A leucine on one strand of the mouse Multimerin-2 C1q domain stood out in the modelled site, where side chains from both chains of an antibody Fv gathered around it. Every structure and binding effect described here was computed, and none was measured.

Target sequence: ETGSPVAFYAGSSEGATALQMVKFNTTSINVGSSYFPEHGYFRAPKRGVYLFAVSITFGPGPGMGQLVFEGHHRVPVYSTEQRGGSTATTFAMVELQKGERAWFELIQGSATKGSQPGTAFGGFLMFKT

Starting Fv: VH: QVQLQESGPGLVKPSETLSLTCTVSGFSDDPYFYHWVRQAPGKGLEWLGVIGTGGFTVYNTPFTSRLTISVDTSKNQFSLKLSSVTAADTAVYYCARRDNSYFEHWGQGTLVTVSS VL: EIVLTQSPDFQSVTPKEKVTITCRASQSVYKALHWYQQKPDQSPKLLIKHASKLLSGIPSRFSGSGSGTDFTLTINSLEAEDAATYYCQQVYSAQWTFGQGTKLEIK

Co-folded model of the target and the binder:
Amino acid sequence: ETGSPVAFYAGSSEGATALQMVKFNTTSINVGSSYFPEHGYFRAPKRGVYLFAVSITFGPGPGMGQLVFEGHHRVPVYSTEQRGGSTATTFAMVELQKGERAWFELIQGSATKGSQPGTAFGGFLMFKT
Amino acid sequence: QVQLQESGPGLVKPSETLSLTCTVSGFSDDPYFYHWVRQAPGKGLEWLGVIGTGGFTVYNTPFTSRLTISVDTSKNQFSLKLSSVTAADTAVYYCARRDNSYFEHWGQGTLVTVSS
Amino acid sequence: EIVLTQSPDFQSVTPKEKVTITCRASQSVYKALHWYQQKPDQSPKLLIKHASKLLSGIPSRFSGSGSGTDFTLTINSLEAEDAATYYCQQVYSAQWTFGQGTKLEIK
């Protein structure tokens, strides 16, 4: 139940290499206007439990990235595929306070841009707390 | 427009701690990685380490015992401390930020000389 | 640590000639390699990202190629303003490394 739905889903128009925030700027869902594509992060409009998922199509070689939630530990995603084009996905349920942000950082390797489907970030408010 | 500026003492005595601050003017609260890079006179670029908006750090391996990078988001600053310096640490120190756009931002650099 | 070795260390060049600088990595960095230009008393300037992608505002006489361990920066028809030191940088690992640099001077 939510009286004020919050959900987003966005792809990326640019690739990334190690030690970069991946900007997911091609927004297709932004109910509640809580994802900021020009900045590349989600900001929780209400205290609650959220589900987030990220899917990354990595370039060639091993890659690793992290979902980042302000005030919480990081949730990794990685691929060991040598040839590239592999898509890896992770998700997290996290309780966020109002105003806390979520974003994705690439730590090792490369992430392909929107010419390869599967580089996307999304989430929704499951319930308020 | 984002600008980075290094500041700190230009002269440090051997065995003391080198301490620098990078101020980010035109600050966006977007998450970024902030880097320190140095360049000894007449030599090439040497990456020292990085700090992310959430405090995540990675240090270049030879510096792990002497280097601390920290951030003060309320002041839009991040800092470098390098302990137990020698003449080999004399260098121009740059701070830098790389974002996901086509832009990369570097400070102008500040020379730190280690001398008695 | 991924070591990048540039060649040559120094080259004296004639204007309008083609200049080629190489960078060899000690292990594959795939296409995660950047090229920088640094003029005296200036901060480094990014020229090429991801081995071959020229940044906006950089003259088209600059180009990059390569993947894996072997990379090349090419300056077609060198101009006087291209006298500088050039660095490759790998951005594959969370431990950035730079090549030792290649200094170009005009004859």

Numbering runs sequentially along each chain, not by an antibody scheme. Binder residues are marked heavy or light, and all others belong to the target. The leucine, L19, lay against heavy F33, heavy H35, heavy V50 and light W96. Heavy D29 formed a salt bridge with R43, and heavy P31 rested on M21, Y41 and W103.

The first mutant combined G to S at heavy position 54, Y to L at light position 92 and A to S at light position 94. The CDR-H2 glycine had grazed R74. In CDR-L3, the tyrosine had hydrogen-bonded to the P62 and G109 backbones, and the alanine had brushed A18, L19 and I107. Predicted binding was essentially unchanged, so the start remained the working design. Heavy S54 bonded to R74 while light L92 lost the P62 bond, possibly offsetting the gain.

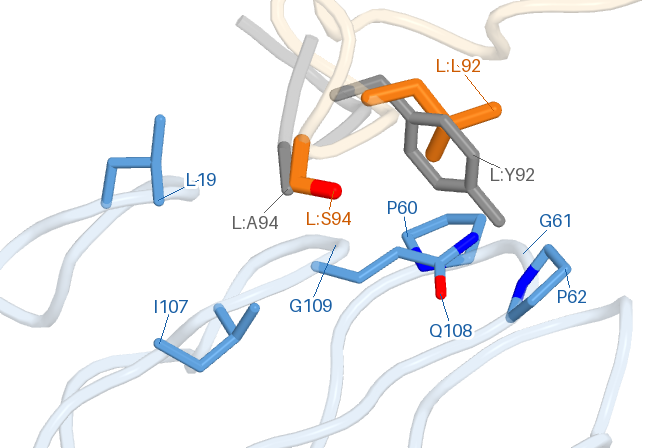
Light Y92 to L and light A94 to S near P62, I107 and G109, with old side chains gray, new ones orange and target residues blue. Each close-up shows one of several predicted models, with close polar atoms joined by dashes; the text follows the consensus of the predictions, so the two can differ.

Both serine mutations were tried again, now with S to G at heavy position 101 and Y to L at heavy position 102, where both CDR-H3 residues had grazed E14. This mutant came out slightly ahead in the prediction and became the working design. Heavy S54 bonded to R74 and light S94 settled against I107. Either may have helped, but no mutation was isolated.

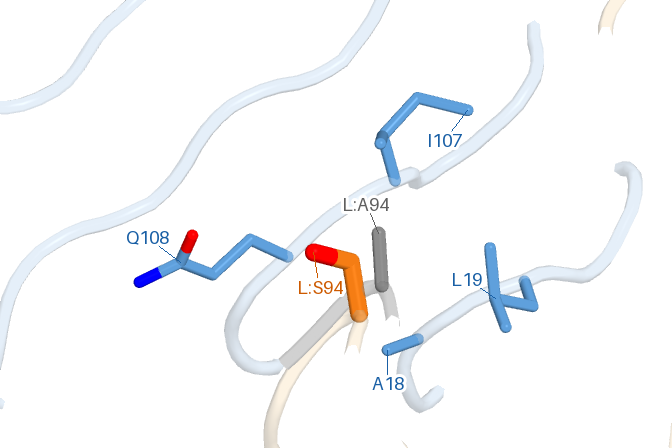
Light A94 to S beside L19, I107 and Q108.

Next came D to T at heavy position 30, with A to H, V to T and S to M at light positions 32, 91 and 94. The aspartate had bonded to H39, the alanine and valine had met T17, and the serine had touched I107. Computed binding went down slightly. The H39 and I107 contacts survived, but light T91 lost the valine's T17 contact and its backbone bond to A18, a plausible cost.

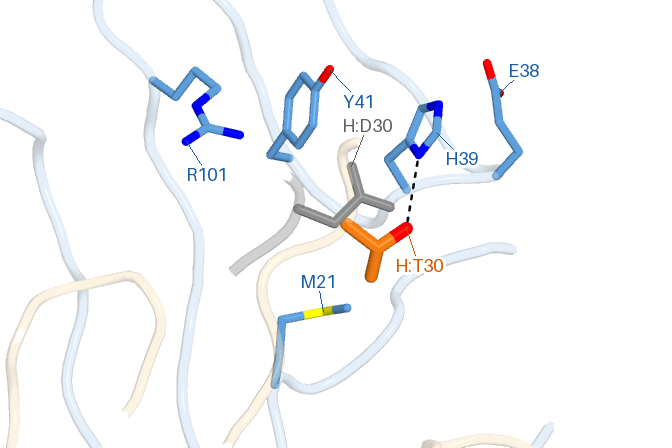
Heavy D30 to T beside H39 and Y41.

Another mutant carried Y to H at heavy position 32, F to T at heavy position 56 and Y to L at light position 92. Heavy Y32 had no lasting contact, heavy F56 had leaned on R74 and I107, and light Y92 had bonded to P62 and G109. The modelled interaction got slightly stronger, and all three were kept. Heavy T56 hydrogen-bonded to Q66 and E105, and heavy S54 also reached E105, suggesting that small hydroxyl side chains suited this polar patch.

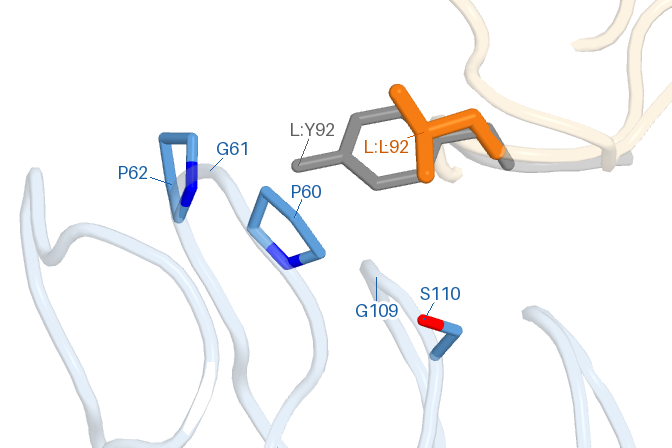
Light Y92 to L beside P62 and G109.

R to T at heavy position 98 replaced a CDR-H3 arginine that by then only skimmed T17. Predicted binding was improved, and the mutation joined the working design. The threonine hardly reached L19, but heavy V58 now met L19 and heavy P31 met R101. Removing a long, charged side chain may have let neighbouring loops sit closer.

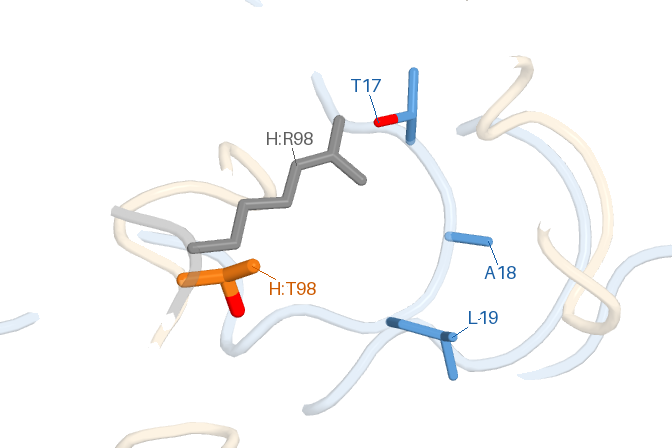
Heavy R98 to T near T17, A18 and L19.

S to H at heavy position 54 was then combined with S to A and W to L at light positions 94 and 96. Heavy S54 had bonded to R74 and E105, light S94 had bonded to Q108, and the tryptophan had covered L19. Computed binding held level, and the mutant was set aside. The serines' side-chain bonds disappeared, perhaps balanced by histidine lying against E70 and W103 and by both new light residues touching L19.

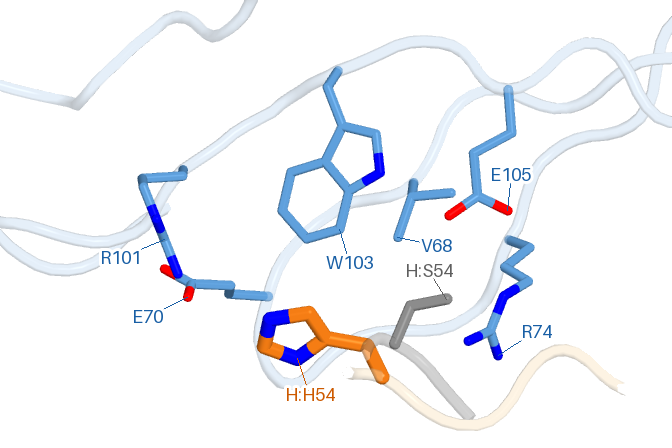
Heavy S54 to H among E70, R74 and W103.

The following mutant made P to N and S to Y at heavy positions 31 and 54, and S to I at light positions 93 and 94. The proline had contacted M21, Y41, R101 and W103. Heavy S54 had held R74 and E105, and both light serines had adjoined Q108. It came out behind in the prediction. Heavy N31 gained a bond to E105 but kept only M21 of the proline's partners, and heavy D29 lost its R43 salt bridge. Without the rigid proline, or beside the bulky tyrosine, CDR-H1 may have shifted.

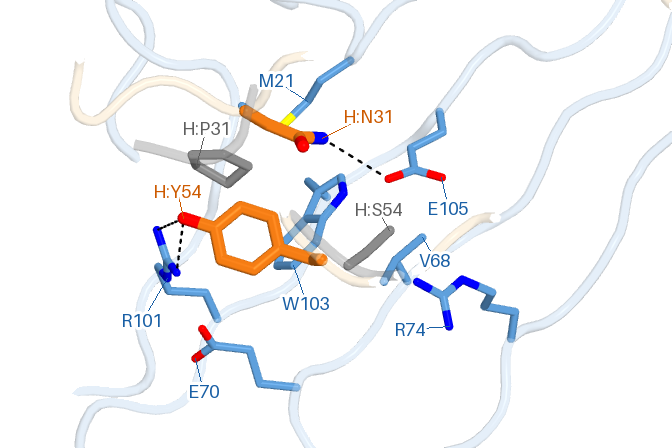
Heavy S54 to Y and heavy P31 to N near M21, R101 and W103.

Y to F at light position 30 removed the hydroxyl from a CDR-L1 ring resting on P60. The prediction scarcely moved, and tyrosine was retained. Phenylalanine made the same contact, so the hydroxyl appeared dispensable.

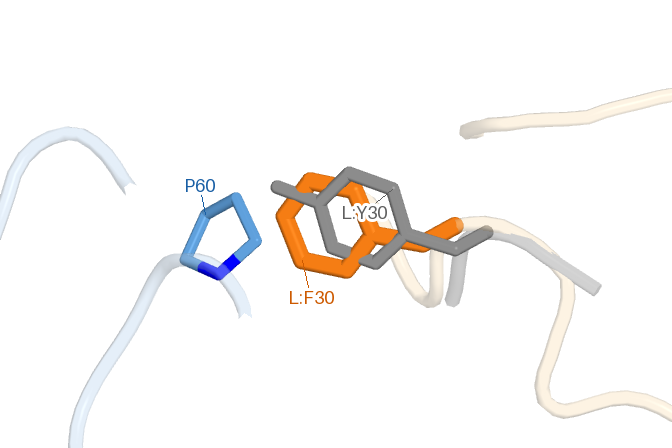
Light Y30 to F beside P60.

L to Y at light position 92 restored the starting residue where leucine had lain against G109. The modelled interaction got slightly weaker. Tyrosine kept the backbone bond to G109 and added a bond to the P60 backbone, but packing was lost at G109 and, elsewhere, at T17, L19 and R101. Those losses may have outweighed the new bond.

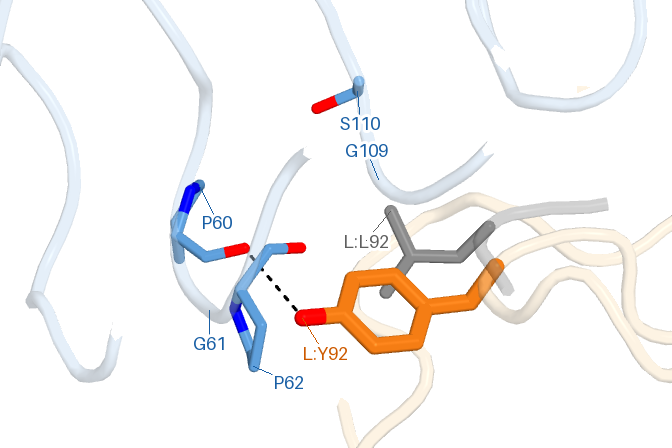
Light L92 to Y beside P60 and G109.

S to F at heavy position 54 removed the hydroxyl that bonded to R74 and E105. This was expected neither to help nor to hurt, and was not adopted. The ring lay on E70 and W103 while the backbone still held R74, apparently an even trade of hydrogen bonds for surface contact.

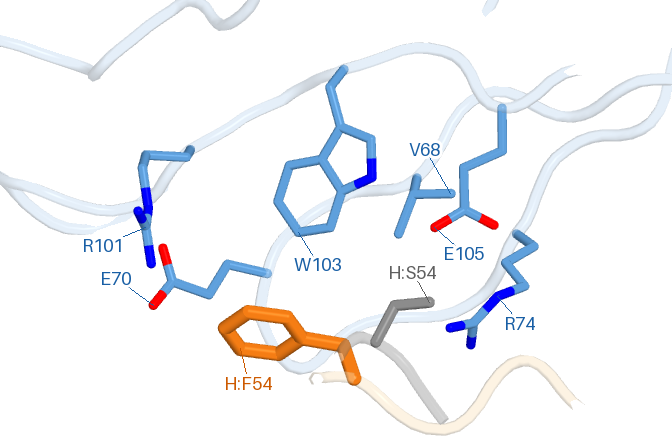
Heavy S54 to F among E70, R74 and W103.

N to L at heavy position 100 altered a residue in faint contact with Q20 and K23. Predicted binding stayed about the same, as did the working design's asparagine. Leucine met K23 and its backbone bonded to Q20, while light Y30 left P60, perhaps cancelling any benefit.

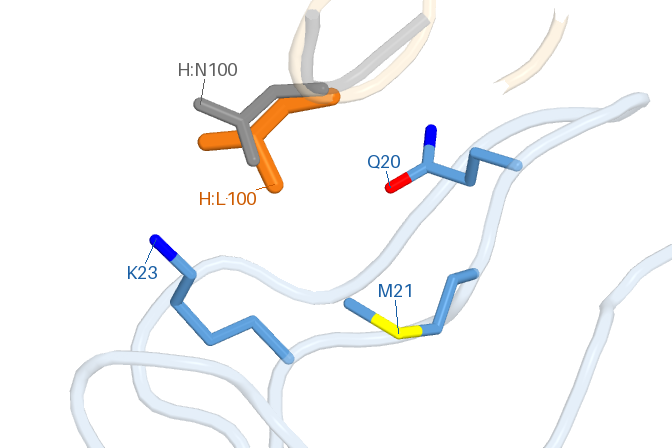
Heavy N100 to L near Q20 and K23.

D to Q at heavy position 30 came with Y to I and L to S at light positions 30 and 92. The old residues had contacted H39, P60 and G109, respectively. Computed binding showed little change, and none was carried forward. Glutamine and isoleucine kept those partners, but CDR-L3 lost its backbone bonds to G109 and A18. New polar contacts to K23 and E14 may have compensated.

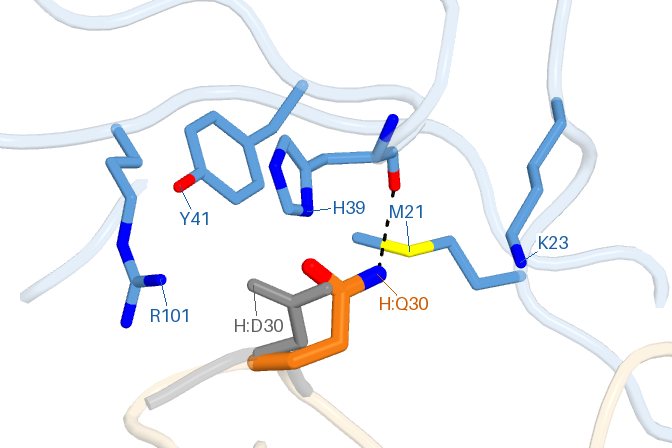
Heavy D30 to Q beside H39 and Y41.

A further mutant introduced S to N, T to H and G to K at heavy positions 54, 56 and 101. The serine and threonine had together bonded to Q66, R74 and E105, and the glycine had brushed L19 and Q20. Predicted binding was sharply reduced. Both new CDR-H2 residues held R74, but the Q66 and E105 bonds vanished, and heavy W47 and heavy V58 left L19. Lysine only grazed K23. The broken polar network and the added bulk in CDR-H3 were both possible causes.

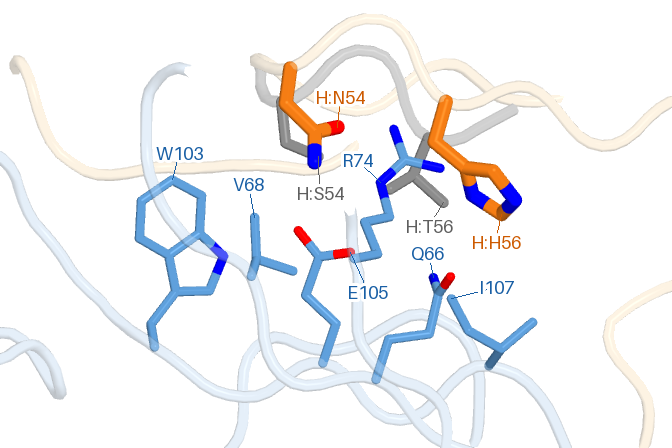
Heavy T56 to H and heavy S54 to N near Q66, R74 and E105.

H to Y, T to F and L to Y at heavy positions 32, 56 and 102 were tested with W to L at light position 96. Only the threonine, at Q66, R74 and E105, and the tryptophan, at L19, had made stable contacts. Computed binding went down. Light L96 still touched L19, while heavy F56 covered Q66, R74 and I107 without hydrogen bonds. That loss was a likely contributor, though it was not tested alone.

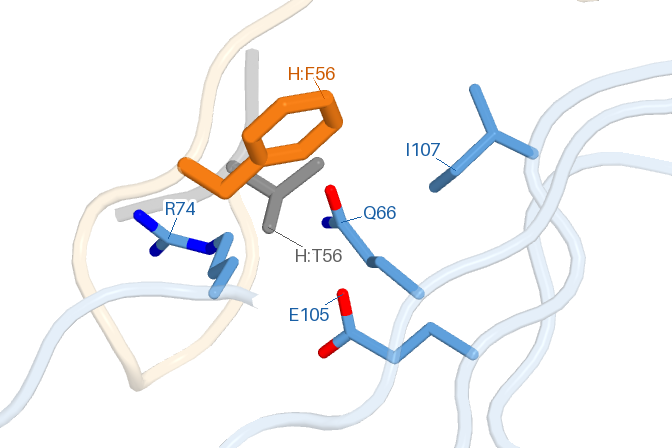
Heavy T56 to F among Q66, R74, E105 and I107.

S to H at heavy position 54 was also made alone, replacing the partner of R74 and E105. The modelled interaction was about as strong as before, and serine stayed. Histidine bonded to E70, touched W103 and preserved the backbone bond to R74, again suggesting a tolerant position.

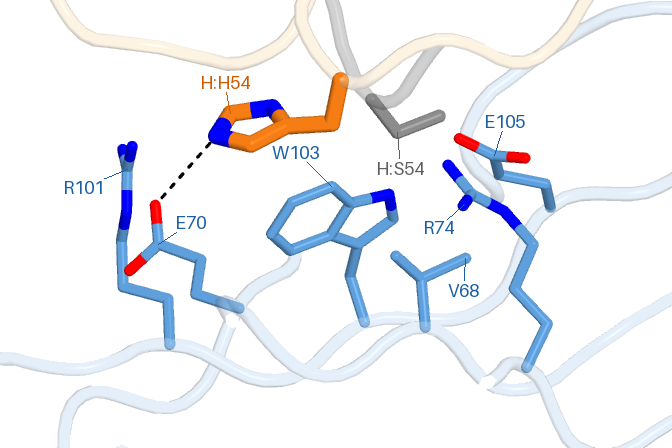
Heavy S54 to H near E70, R74 and W103.

A to Q at light position 32 lengthened a side chain that had just reached T17. The mutation was expected to hurt. Glutamine contacted T17 and bonded to S110, but light V91 lost T17 and heavy V58 lost L19, as though the longer residue had nudged the interface out of place.

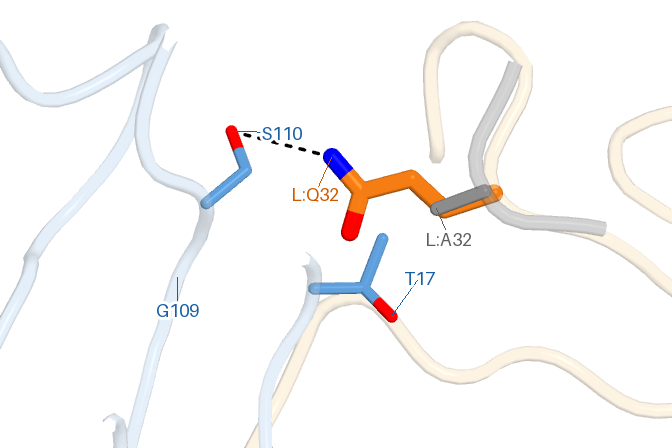
Light A32 to Q near T17 and S110.

G to E at heavy position 101 added a side chain where glycine had skimmed L19 and Q20. This mutant fell behind in the prediction. Glutamate bonded to T17 and Q20, yet light V91 left T17 and heavy S54 lost its side-chain bond to R74. A long, charged residue probably fitted here only at the expense of other contacts.

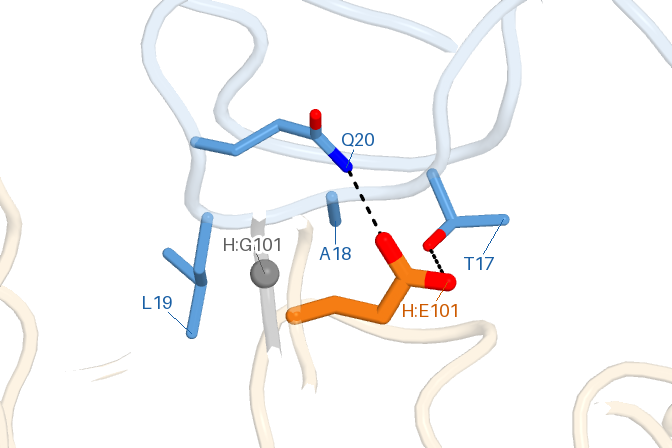
Heavy G101 to E near T17, L19 and Q20.

The best design overall was the working design reached with R to T at heavy position 98, and its predicted binding was far better than the start's. It also carried heavy H32, heavy S54, heavy T56, heavy G101, heavy L102, light L92 and light S94. Its interface was modelled with confidence.

Final Fv: VH: QVQLQESGPGLVKPSETLSLTCTVSGFSDDPHFYHWVRQAPGKGLEWLGVIGTSGTTVYNTPFTSRLTISVDTSKNQFSLKLSSVTAADTAVYYCARTDNGLFEHWGQGTLVTVSS VL: EIVLTQSPDFQSVTPKEKVTITCRASQSVYKALHWYQQKPDQSPKLLIKHASKLLSGIPSRFSGSGSGTDFTLTINSLEAEDAATYYCQQVLSSQWTFGQGTKLEIK

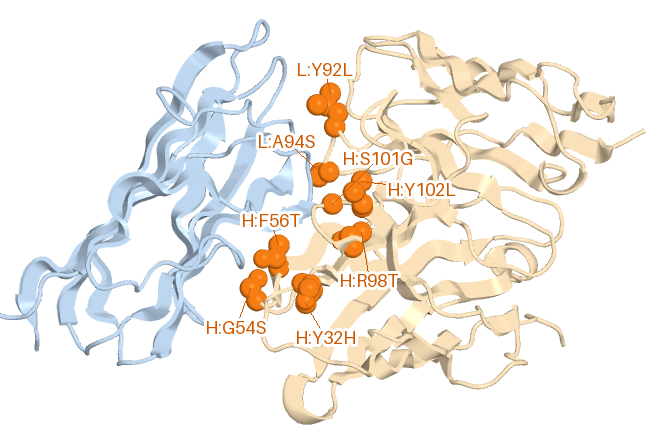
The final complex, with the target pale blue, the binder pale orange and side chains that differ from the start as orange spheres.

The predictions favored a nonpolar enclosure for L19, built from heavy F33, heavy W47, heavy V50, heavy V58 and light W96. In CDR-H1 they favored proline at heavy position 31 against M21, Y41 and W103, beside an acidic heavy D29 paired with R43 and R101. The polar patch of Q66, R74 and E105 appeared best served by a small hydroxyl residue at heavy position 56. CDR-L3 supplied backbone bonds to A18, Q108 and G109, with leucine slightly preferred to tyrosine at light position 92, and threonine was preferred to arginine at heavy position 98. Heavy position 54 accepted serine, histidine or phenylalanine, and light position 30 did not need its hydroxyl. The predictions argued against glutamine at light position 32 and long, charged residues at heavy position 101 and, from combined mutants only, against rings at heavy position 56 or loss of heavy P31. Extra hydrogen bonds brought no predicted advantage when they came at the cost of packing around T17 and L19.